The starting design was an antibody Fv modelled against a sporulation protein of the YlmC/YmxH family from Bacillota.

Target sequence: MVKISDMREKEVINIRDGSRIGVIDDVEVDLGKGIVTAIIIPAPGKVFSFFGKNQDLVIHWKDILKIGIDIILVDLKEVE

Starting design: VH: QITLKESGPTLVKPTQTLTLTCTFSGFSITTPYFEASWIRQPPGKALEWLASIDWGVGKNYNPSLKSRLTVTKDTSKNQVVLTMTNMDPVDTATYYCARPDENDNLYWGQGTLVTVSS VL: DIQMTQSPSSLSTSVGDRVTITCRASQDIDDDLAWYQQKPGKAPKLLIYDADTLHSGVASRFSGSGSGTDFTFTISSLQPEDVATYFCQQYDDLPPTFGQGTKLEIK

Backbone model:
Amino acid sequence: MVKISDMREKEVINIRDGSRIGVIDDVEVDLGKGIVTAIIIPAPGKVFSFFGKNQDLVIHWKDILKIGIDIILVDLKEVE
Amino acid sequence: QITLKESGPTLVKPTQTLTLTCTFSGFSITTPYFEASWIRQPPGKALEWLASIDWGVGKNYNPSLKSRLTVTKDTSKNQVVLTMTNMDPVDTATYYCARPDENDNLYWGQGTLVTVSS
Amino acid sequence: DIQMTQSPSSLSTSVGDRVTITCRASQDIDDDLAWYQQKPGKAPKLLIYDADTLHSGVASRFSGSGSGTDFTFTISSLQPEDVATYFCQQYDDLPPTFGQGTKLEIK
Repeated sequence: MVKISDMREKEVINIRDGSRIGVIDDVEVDLGKGIVTAIIIPAPGKVFSFFGKNQDLVIHWKDILKIGIDIILVDLKEVE
Repeated sequence: QITLKESGPTLVKPTQTLTLTCTFSGFSITTPYFEASWIRQPPGKALEWLASIDWGVGKNYNPSLKSRLTVTKDTSKNQVVLTMTNMDPVDTATYYCARPDENDNLYWGQGTLVTVSS
Repeated sequence: DIQMTQSPSSLSTSVGDRVTITCRASQDIDDDLAWYQQKPGKAPKLLIYDADTLHSGVASRFSGSGSGTDFTFTISSLQPEDVATYFCQQYDDLPPTFGQGTKLEIK
């Protein structure tokens, strides 16, 4: 059993390139089904808006490979 | 402390493919919230944004140039790479890489002039 | 794409004078506007963002104002080291776009 508060202490790592994605701030839940559908990494600072999007990163449950003691391991493909 | 350096050819012939590399020093591009952009400036003209790549594996391209551009990162070399196909003399410009950080800093490389000529 | 129209295209004035440069966006961009200084052969330097927020370490003689479509950049008292090209950039929507610049010179 993993609490959301426990997940906030874990670092999200992308296996494709070893990038540190960050630490989750929130989760998405489907209330009709009672399941977690995604984890959410909060948006970075204002200056990121200058050349890109400054918005939360949503990682869908299907892209989560493993939730360990210290790490959430994900498999994120490049998105065009 | 943190520096960005563009590298690649300074002279390219029309129709050739340009490959530019931005090398980061003073931190790892695997850091959280890493983002980099490529911006060019033709001599005496406005800056034009080309592409960006971010920590969430997102990529964005200028729609007017999208078919010619590819941006990638190579974490083992701490580099971001831009490829631009079918170069033309109008693509002559100084090419910059730039990186924002979480403390509202915006870092630019020194720029590299690429001349496209027969 | 959002077009950024900047005026004047060039300006020649004296040390100590007040300088005003304007930037107009082709659509409402809220306050998502930055001002840059660029000296010959150098990368741009961020001066102001969110239309009126002075970037850390930038001299207080620089200021910005406006929202929506009309924006103003001001140097309260021109100094010799302020000779440069100044331009705006919107970041309300992709692709980010830039004004063509105002070349500032001293008489």

Every structure here was computed, and each effect on binding came from a calculated assessment of the interface rather than from an experiment. Numbering is sequential along each chain. Binder residues carry VH or VL, and unmarked residues belong to the target.

A helical stretch of the target bearing Val47, Phe48, Phe50 and Phe51 sat where VH met VL. Alongside it, CDR-H1 and CDR-H2 lay against the strand around Arg20 and Ile21, and CDR-H2 also followed the tail from Leu76 to Val79. Salt bridges reached Asp17, Lys46 and Glu78.

The first variant combined VH E35H and VH L106I. VH Glu35 had rested against Phe48, and VH Leu106 against Val47 and Phe51. The pair was predicted to strengthen binding and became the running best. VH His35 now reached Phe51 as well as Phe48, while VH Ile106 added Phe50. Removing a charge beside aromatic rings and reshaping a nonpolar side chain could each have helped, but neither was tried alone.

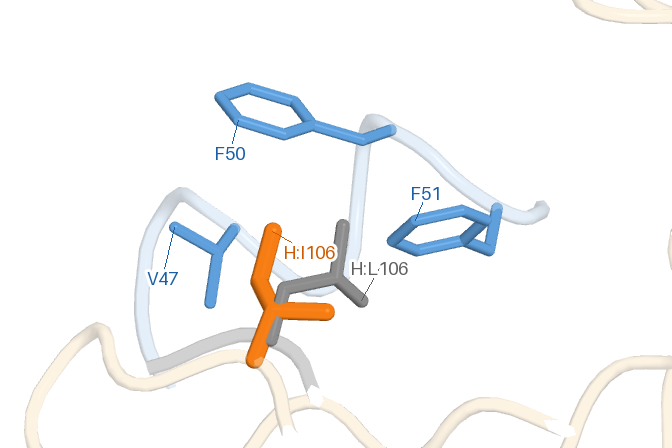
VH L106I with target Val47, Phe50 and Phe51, showing the old side chain in gray, the new one in orange and the target's residues in blue. These views use one predicted model apiece and draw its polar contacts as dashes; only those that persist from model to model count as bonds in the text.

VH N60Y replaced an asparagine that only grazed Lys53. Predicted affinity was essentially unchanged, and the running best stood. The tyrosine lay against Lys53, but contact with a flexible lysine probably offered little.

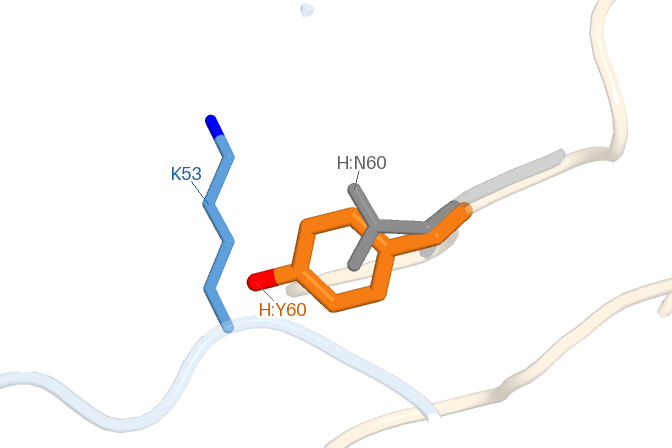
VH N60Y beside target Lys53.

In CDR-H1, VH T30Q changed a threonine that touched Gly18 and Ser19 and bonded backbone to backbone with Arg20. The calculation had no real preference, so threonine stayed. Glutamine traded the Gly18 contact for a hydrogen bond to the Asp17 backbone. The main-chain link to Arg20 survived, which may explain the tolerance.

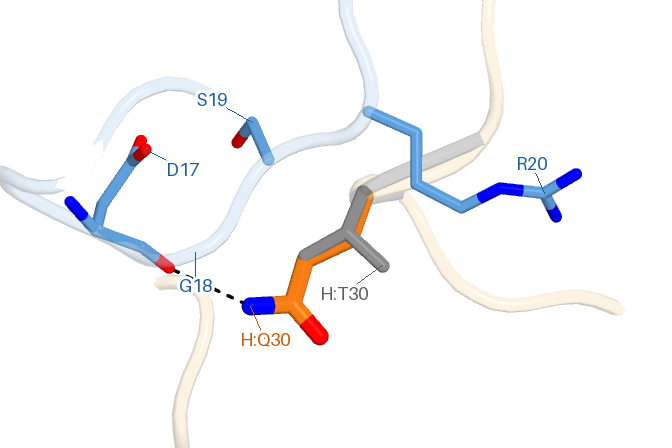
VH T30Q with target Asp17, Gly18, Ser19 and Arg20.

VL Y91L altered a CDR-L3 tyrosine that lay against Ser49 and Phe50. This variant was a poorer predicted binder and was dropped. Leucine still met Phe50 but no longer Ser49, suggesting that the broad ring covered this part of the helix better than a branched side chain.

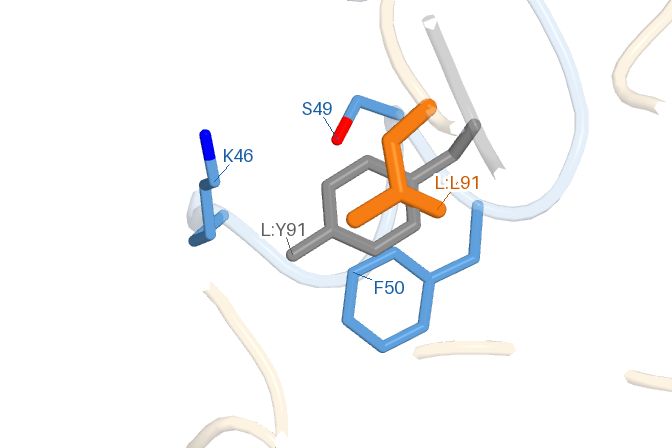
VL Y91L with target Lys46, Ser49 and Phe50.

VH S37Q and VH D104E came together. The serine had touched Phe51 and hydrogen-bonded to its backbone, and the aspartate had touched Val47. Predicted affinity was much lower, and neither substitution was kept. Both new residues retained their partners, but the hydrogen bond disappeared, and VH His35 and VH Pro100 lost contact with Phe51. The longer glutamine may have crowded the space around that ring, although the glutamate could also have contributed.

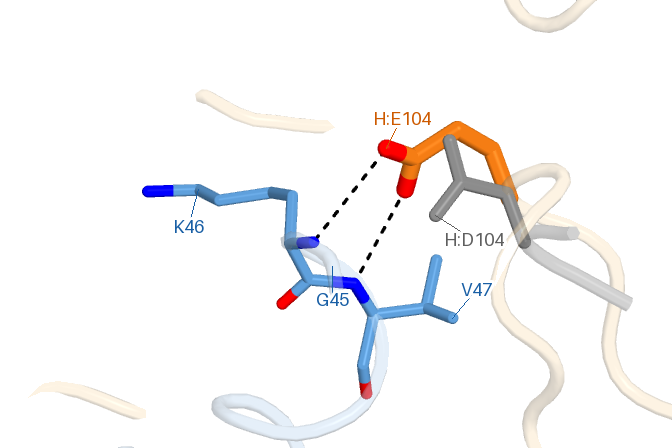
VH D104E with target Gly45, Lys46 and Val47.

VL Y49F removed the hydroxyl from a framework tyrosine resting on Lys46 and Phe50. Predicted binding stayed about level, and tyrosine was retained. Phenylalanine made the same contacts, so the ring appeared to do the work.

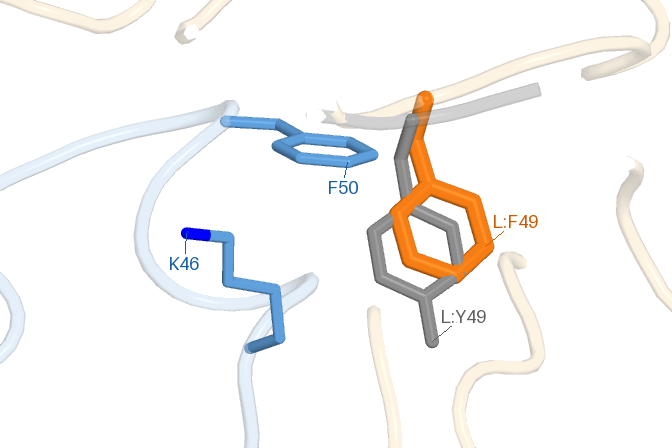
VL Y49F beside target Lys46 and Phe50.

In CDR-H2, VH W55F replaced a tryptophan that touched Ile21 and Pro44 and hydrogen-bonded to the Ile21 backbone. The substitution was favored by the calculation and joined the running best. Phenylalanine gave up that bond but settled among Ile21, Ile41, Ala43, Pro44 and Leu57, while VH Tyr33 gained hydrogen bonds to the backbone of Ile21 and Val23. The smaller ring probably fitted this hydrophobic patch better and let CDR-H1 pair with the strand.

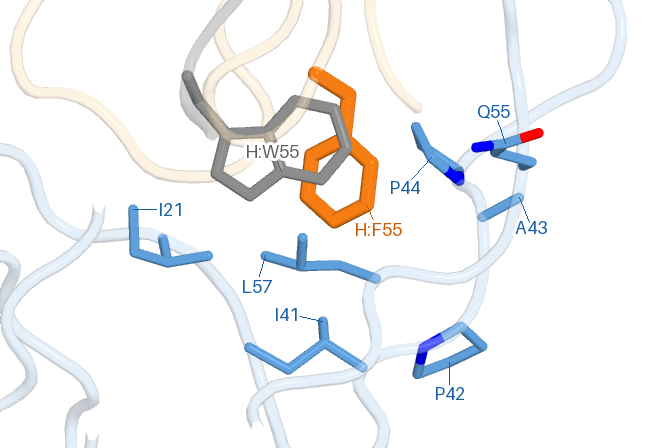
VH W55F among target Ile21, Ile41, Ala43, Pro44 and Leu57, with the old binder laid onto the new pose.

VH V57K changed a valine that lay along Leu76, Lys77 and Glu78 and made a main-chain hydrogen bond with Val79. It was predicted to weaken binding greatly and was discarded. Lysine kept the Val79 bond and the Glu78 contact and formed a salt bridge with Asp17, but it left Leu76 and Lys77. The new charge pair apparently could not repay the lost packing, perhaps because charged groups must shed water to meet.

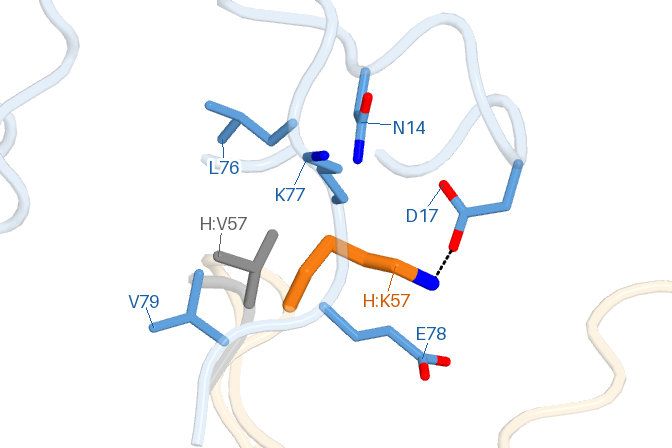
VH V57K with target Asp17, Leu76, Lys77, Glu78 and Val79.

The next variant paired VH F55E with VH G56Y. The phenylalanine had occupied the patch around Ile21 and Ile41, and the glycine had just brushed Leu57. The calculation strongly disfavored the pair, leaving the running best in place. VH Tyr56 rested on Leu57, but VH Glu55 abandoned the patch and sat near the like-charged Asp17, and VH Tyr33 lost its bonds to Ile21 and Val23. Lost hydrophobic contact and charge repulsion were plausible causes, though the tyrosine's share could not be separated.

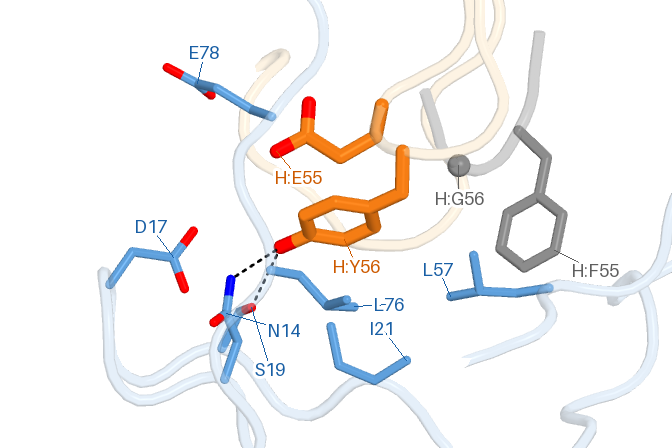
VH F55E and VH G56Y with target Asp17, Ile21 and Leu57, with the old binder laid onto the new pose.

VH Y61T and VL L94N changed a tyrosine touching Glu80 and a leucine touching Gly52 and Lys53. Predicted affinity hardly moved, and neither was adopted. Threonine made only faint contact with Glu80, whereas asparagine kept both of the leucine's partners. Unless opposing effects cancelled, these positions seemed undemanding.

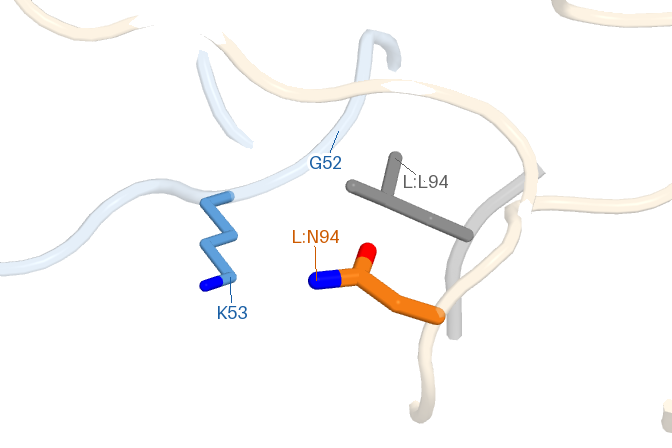
VL L94N beside target Gly52 and Lys53.

VH Y33Q was tried with VH P100R. The tyrosine had touched Gly22 and Pro44 and bonded to the backbone of Ile21 and Val23, while the proline had nestled against Val47, Phe48 and Phe51. The result was a far poorer predicted binder and was set aside. Glutamine kept the Ile21 bond and the Pro44 contact, and bonded to the backbone of Pro42 in place of Val23. Arginine merely skimmed Ser49, Phe50 and Gly52. Exchanging compact proline for a long charged residue beside the hydrophobic helix was a likely cost, but losing the tyrosine ring may also have mattered.

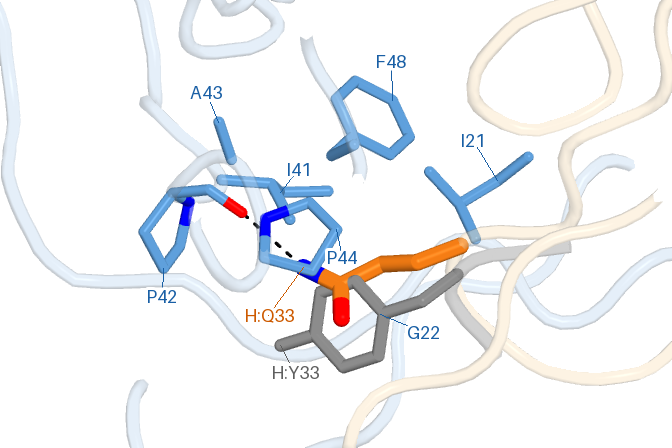
VH Y33Q with target Ile21, Gly22, Pro42 and Pro44.

Another variant combined VH F55E and VH G56E, replacing the ring in the Ile21 patch and the glycine near Leu57. It was predicted to diminish binding sharply and was not kept. The complex could not be modelled with confidence, so no new contacts could be assigned. On chemical grounds, adjacent carboxylates would be expected to suit a nonpolar patch near Asp17 poorly.

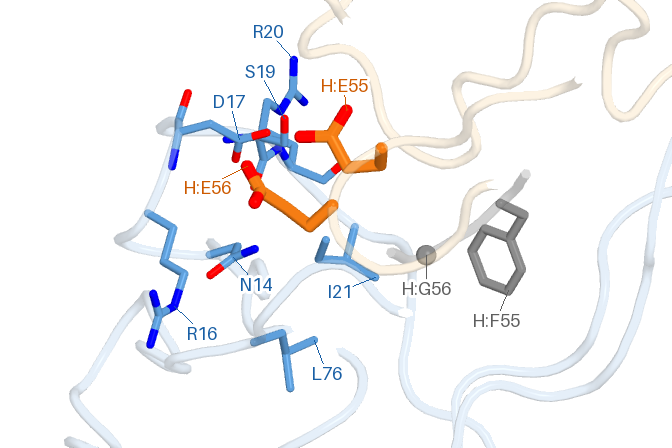
VH F55E and VH G56E near target Asp17, Ser19 and Ile21, with the variant laid onto the earlier design's pose.

VH F55D changed only the phenylalanine that touched Ile21, Ile41, Ala43, Pro44 and Leu57. Predicted affinity was far lower, so phenylalanine remained. Aspartate reached Ile21 alone. With VH Gly56 untouched, this variant isolated the position and supported the inference that the patch needed a sizeable nonpolar side chain.

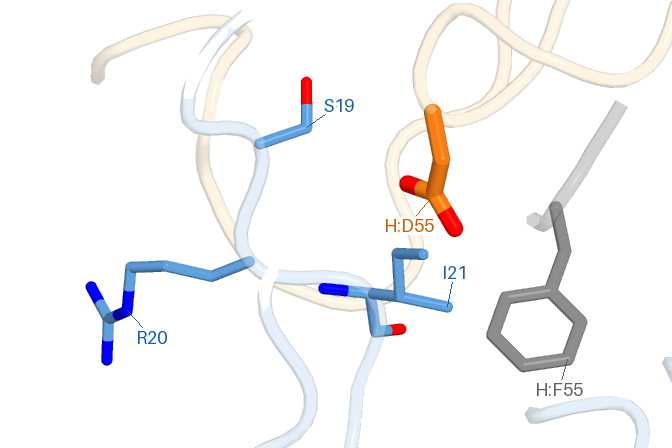
VH F55D with target Ser19, Arg20 and Ile21, with the old binder laid onto the new pose.

VH V57H returned to the valine lying along Leu76, Lys77 and Glu78. It was disfavored by the calculation and left behind. Histidine hydrogen-bonded to Asn14 and Asp17 and held on to Glu78 and the Val79 backbone, but like lysine it lost Leu76 and Lys77. Again, new polar contacts seemed a poor exchange for valine's fit against the tail.

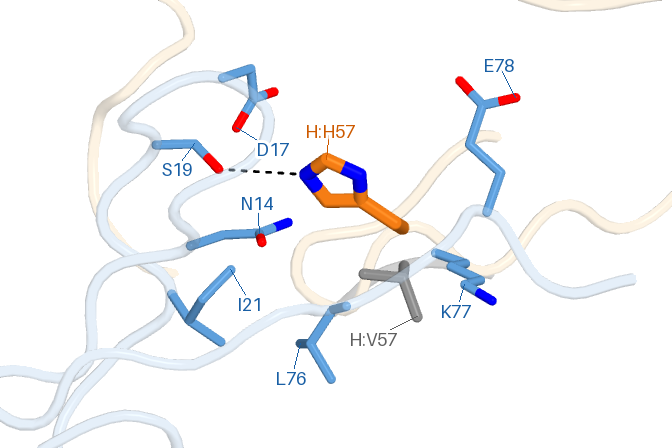
VH V57H with target Asn14, Asp17, Leu76, Lys77 and Glu78.

VH G58I put a side chain on a glycine that had scarcely contacted Val79. The substitution was predicted to boost binding and entered the running best. Isoleucine leaned on Leu57, probably extending the hydrophobic contact made by VH Phe55. VH Asp54 lost its contacts with Gly52 and Lys53, but that had also happened in neutral and disfavored variants, so it explained little.

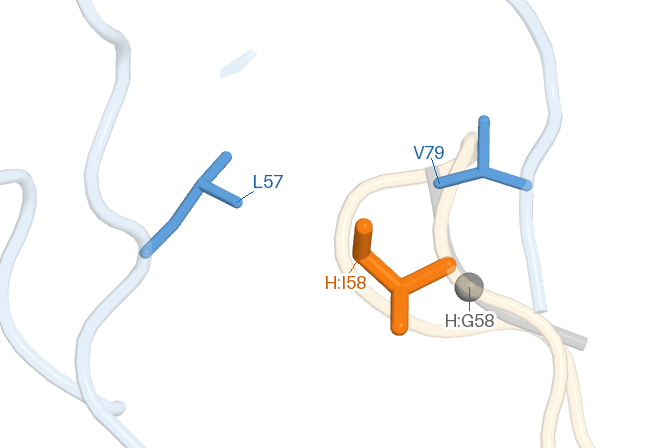
VH G58I with target Leu57 and Val79.

VL D32A shortened a CDR-L1 aspartate that had formed a salt bridge with Lys46 in the starting design but only grazed it in the running best. Predicted binding was much the same, and aspartate stayed. Alanine made no consistent contact with the target, suggesting that there had been little to lose.

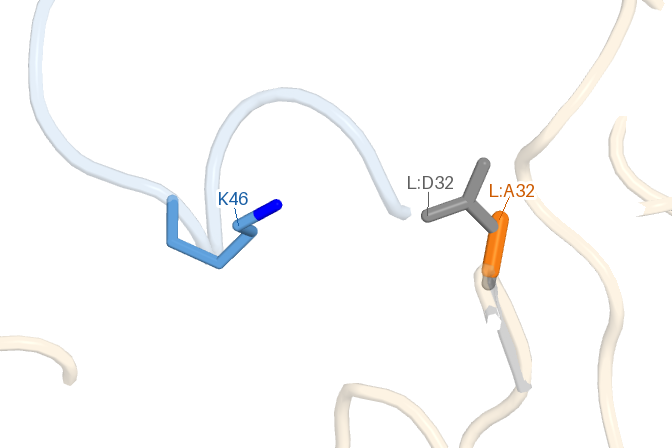
VL D32A near target Lys46.

The overall best design carried VH E35H, VH W55F, VH G58I and VH L106I, with VL unchanged. It was a far better predicted binder than the starting design, and its interface was modelled with confidence.

Final design: VH: QITLKESGPTLVKPTQTLTLTCTFSGFSITTPYFHASWIRQPPGKALEWLASIDFGVIKNYNPSLKSRLTVTKDTSKNQVVLTMTNMDPVDTATYYCARPDENDNIYWGQGTLVTVSS VL: DIQMTQSPSSLSTSVGDRVTITCRASQDIDDDLAWYQQKPGKAPKLLIYDADTLHSGVASRFSGSGSGTDFTFTISSLQPEDVATYFCQQYDDLPPTFGQGTKLEIK

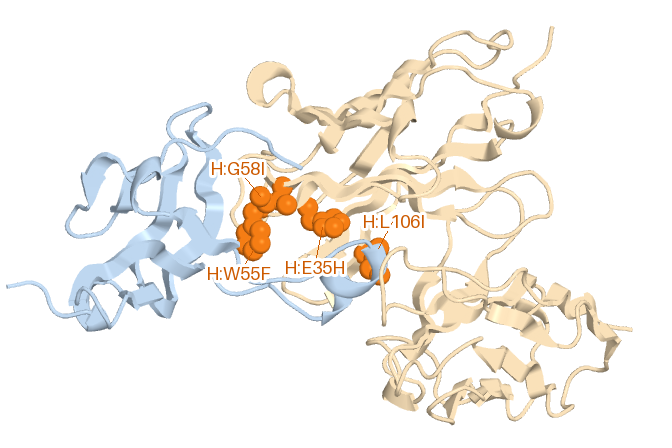
The whole final complex, with the target in pale blue, the binder in pale orange and the side chains that differ from the start as orange spheres.

Against this target, the predictions favored close, largely nonpolar packing on the helix and on the patch around Ile21 and Leu57. At the helix, they favored VH His35 and VH Ile106 as a pair, in a site that retained small VH Ser37, compact VH Pro100 and aromatic VL Tyr91. Either tyrosine or phenylalanine served at VL position 49. At the patch and the adjoining tail, they favored phenylalanine at VH position 55, valine at VH position 57 and isoleucine at VH position 58. Main-chain hydrogen bonds to Arg20, Ile21 and Val79 and salt bridges to Asp17, Lys46, Glu78 and Glu80 framed these contacts.

The predictions argued against an acidic residue at VH position 55, lysine or histidine at VH position 57, and leucine at VL position 91. They also cautioned against long polar side chains at VH positions 37 and 100, although that evidence came only from paired substitutions. Overall, they favored covering the target's hydrophobic surfaces with well-fitted side chains and avoiding any trade of that packing for a new hydrogen bond or salt bridge.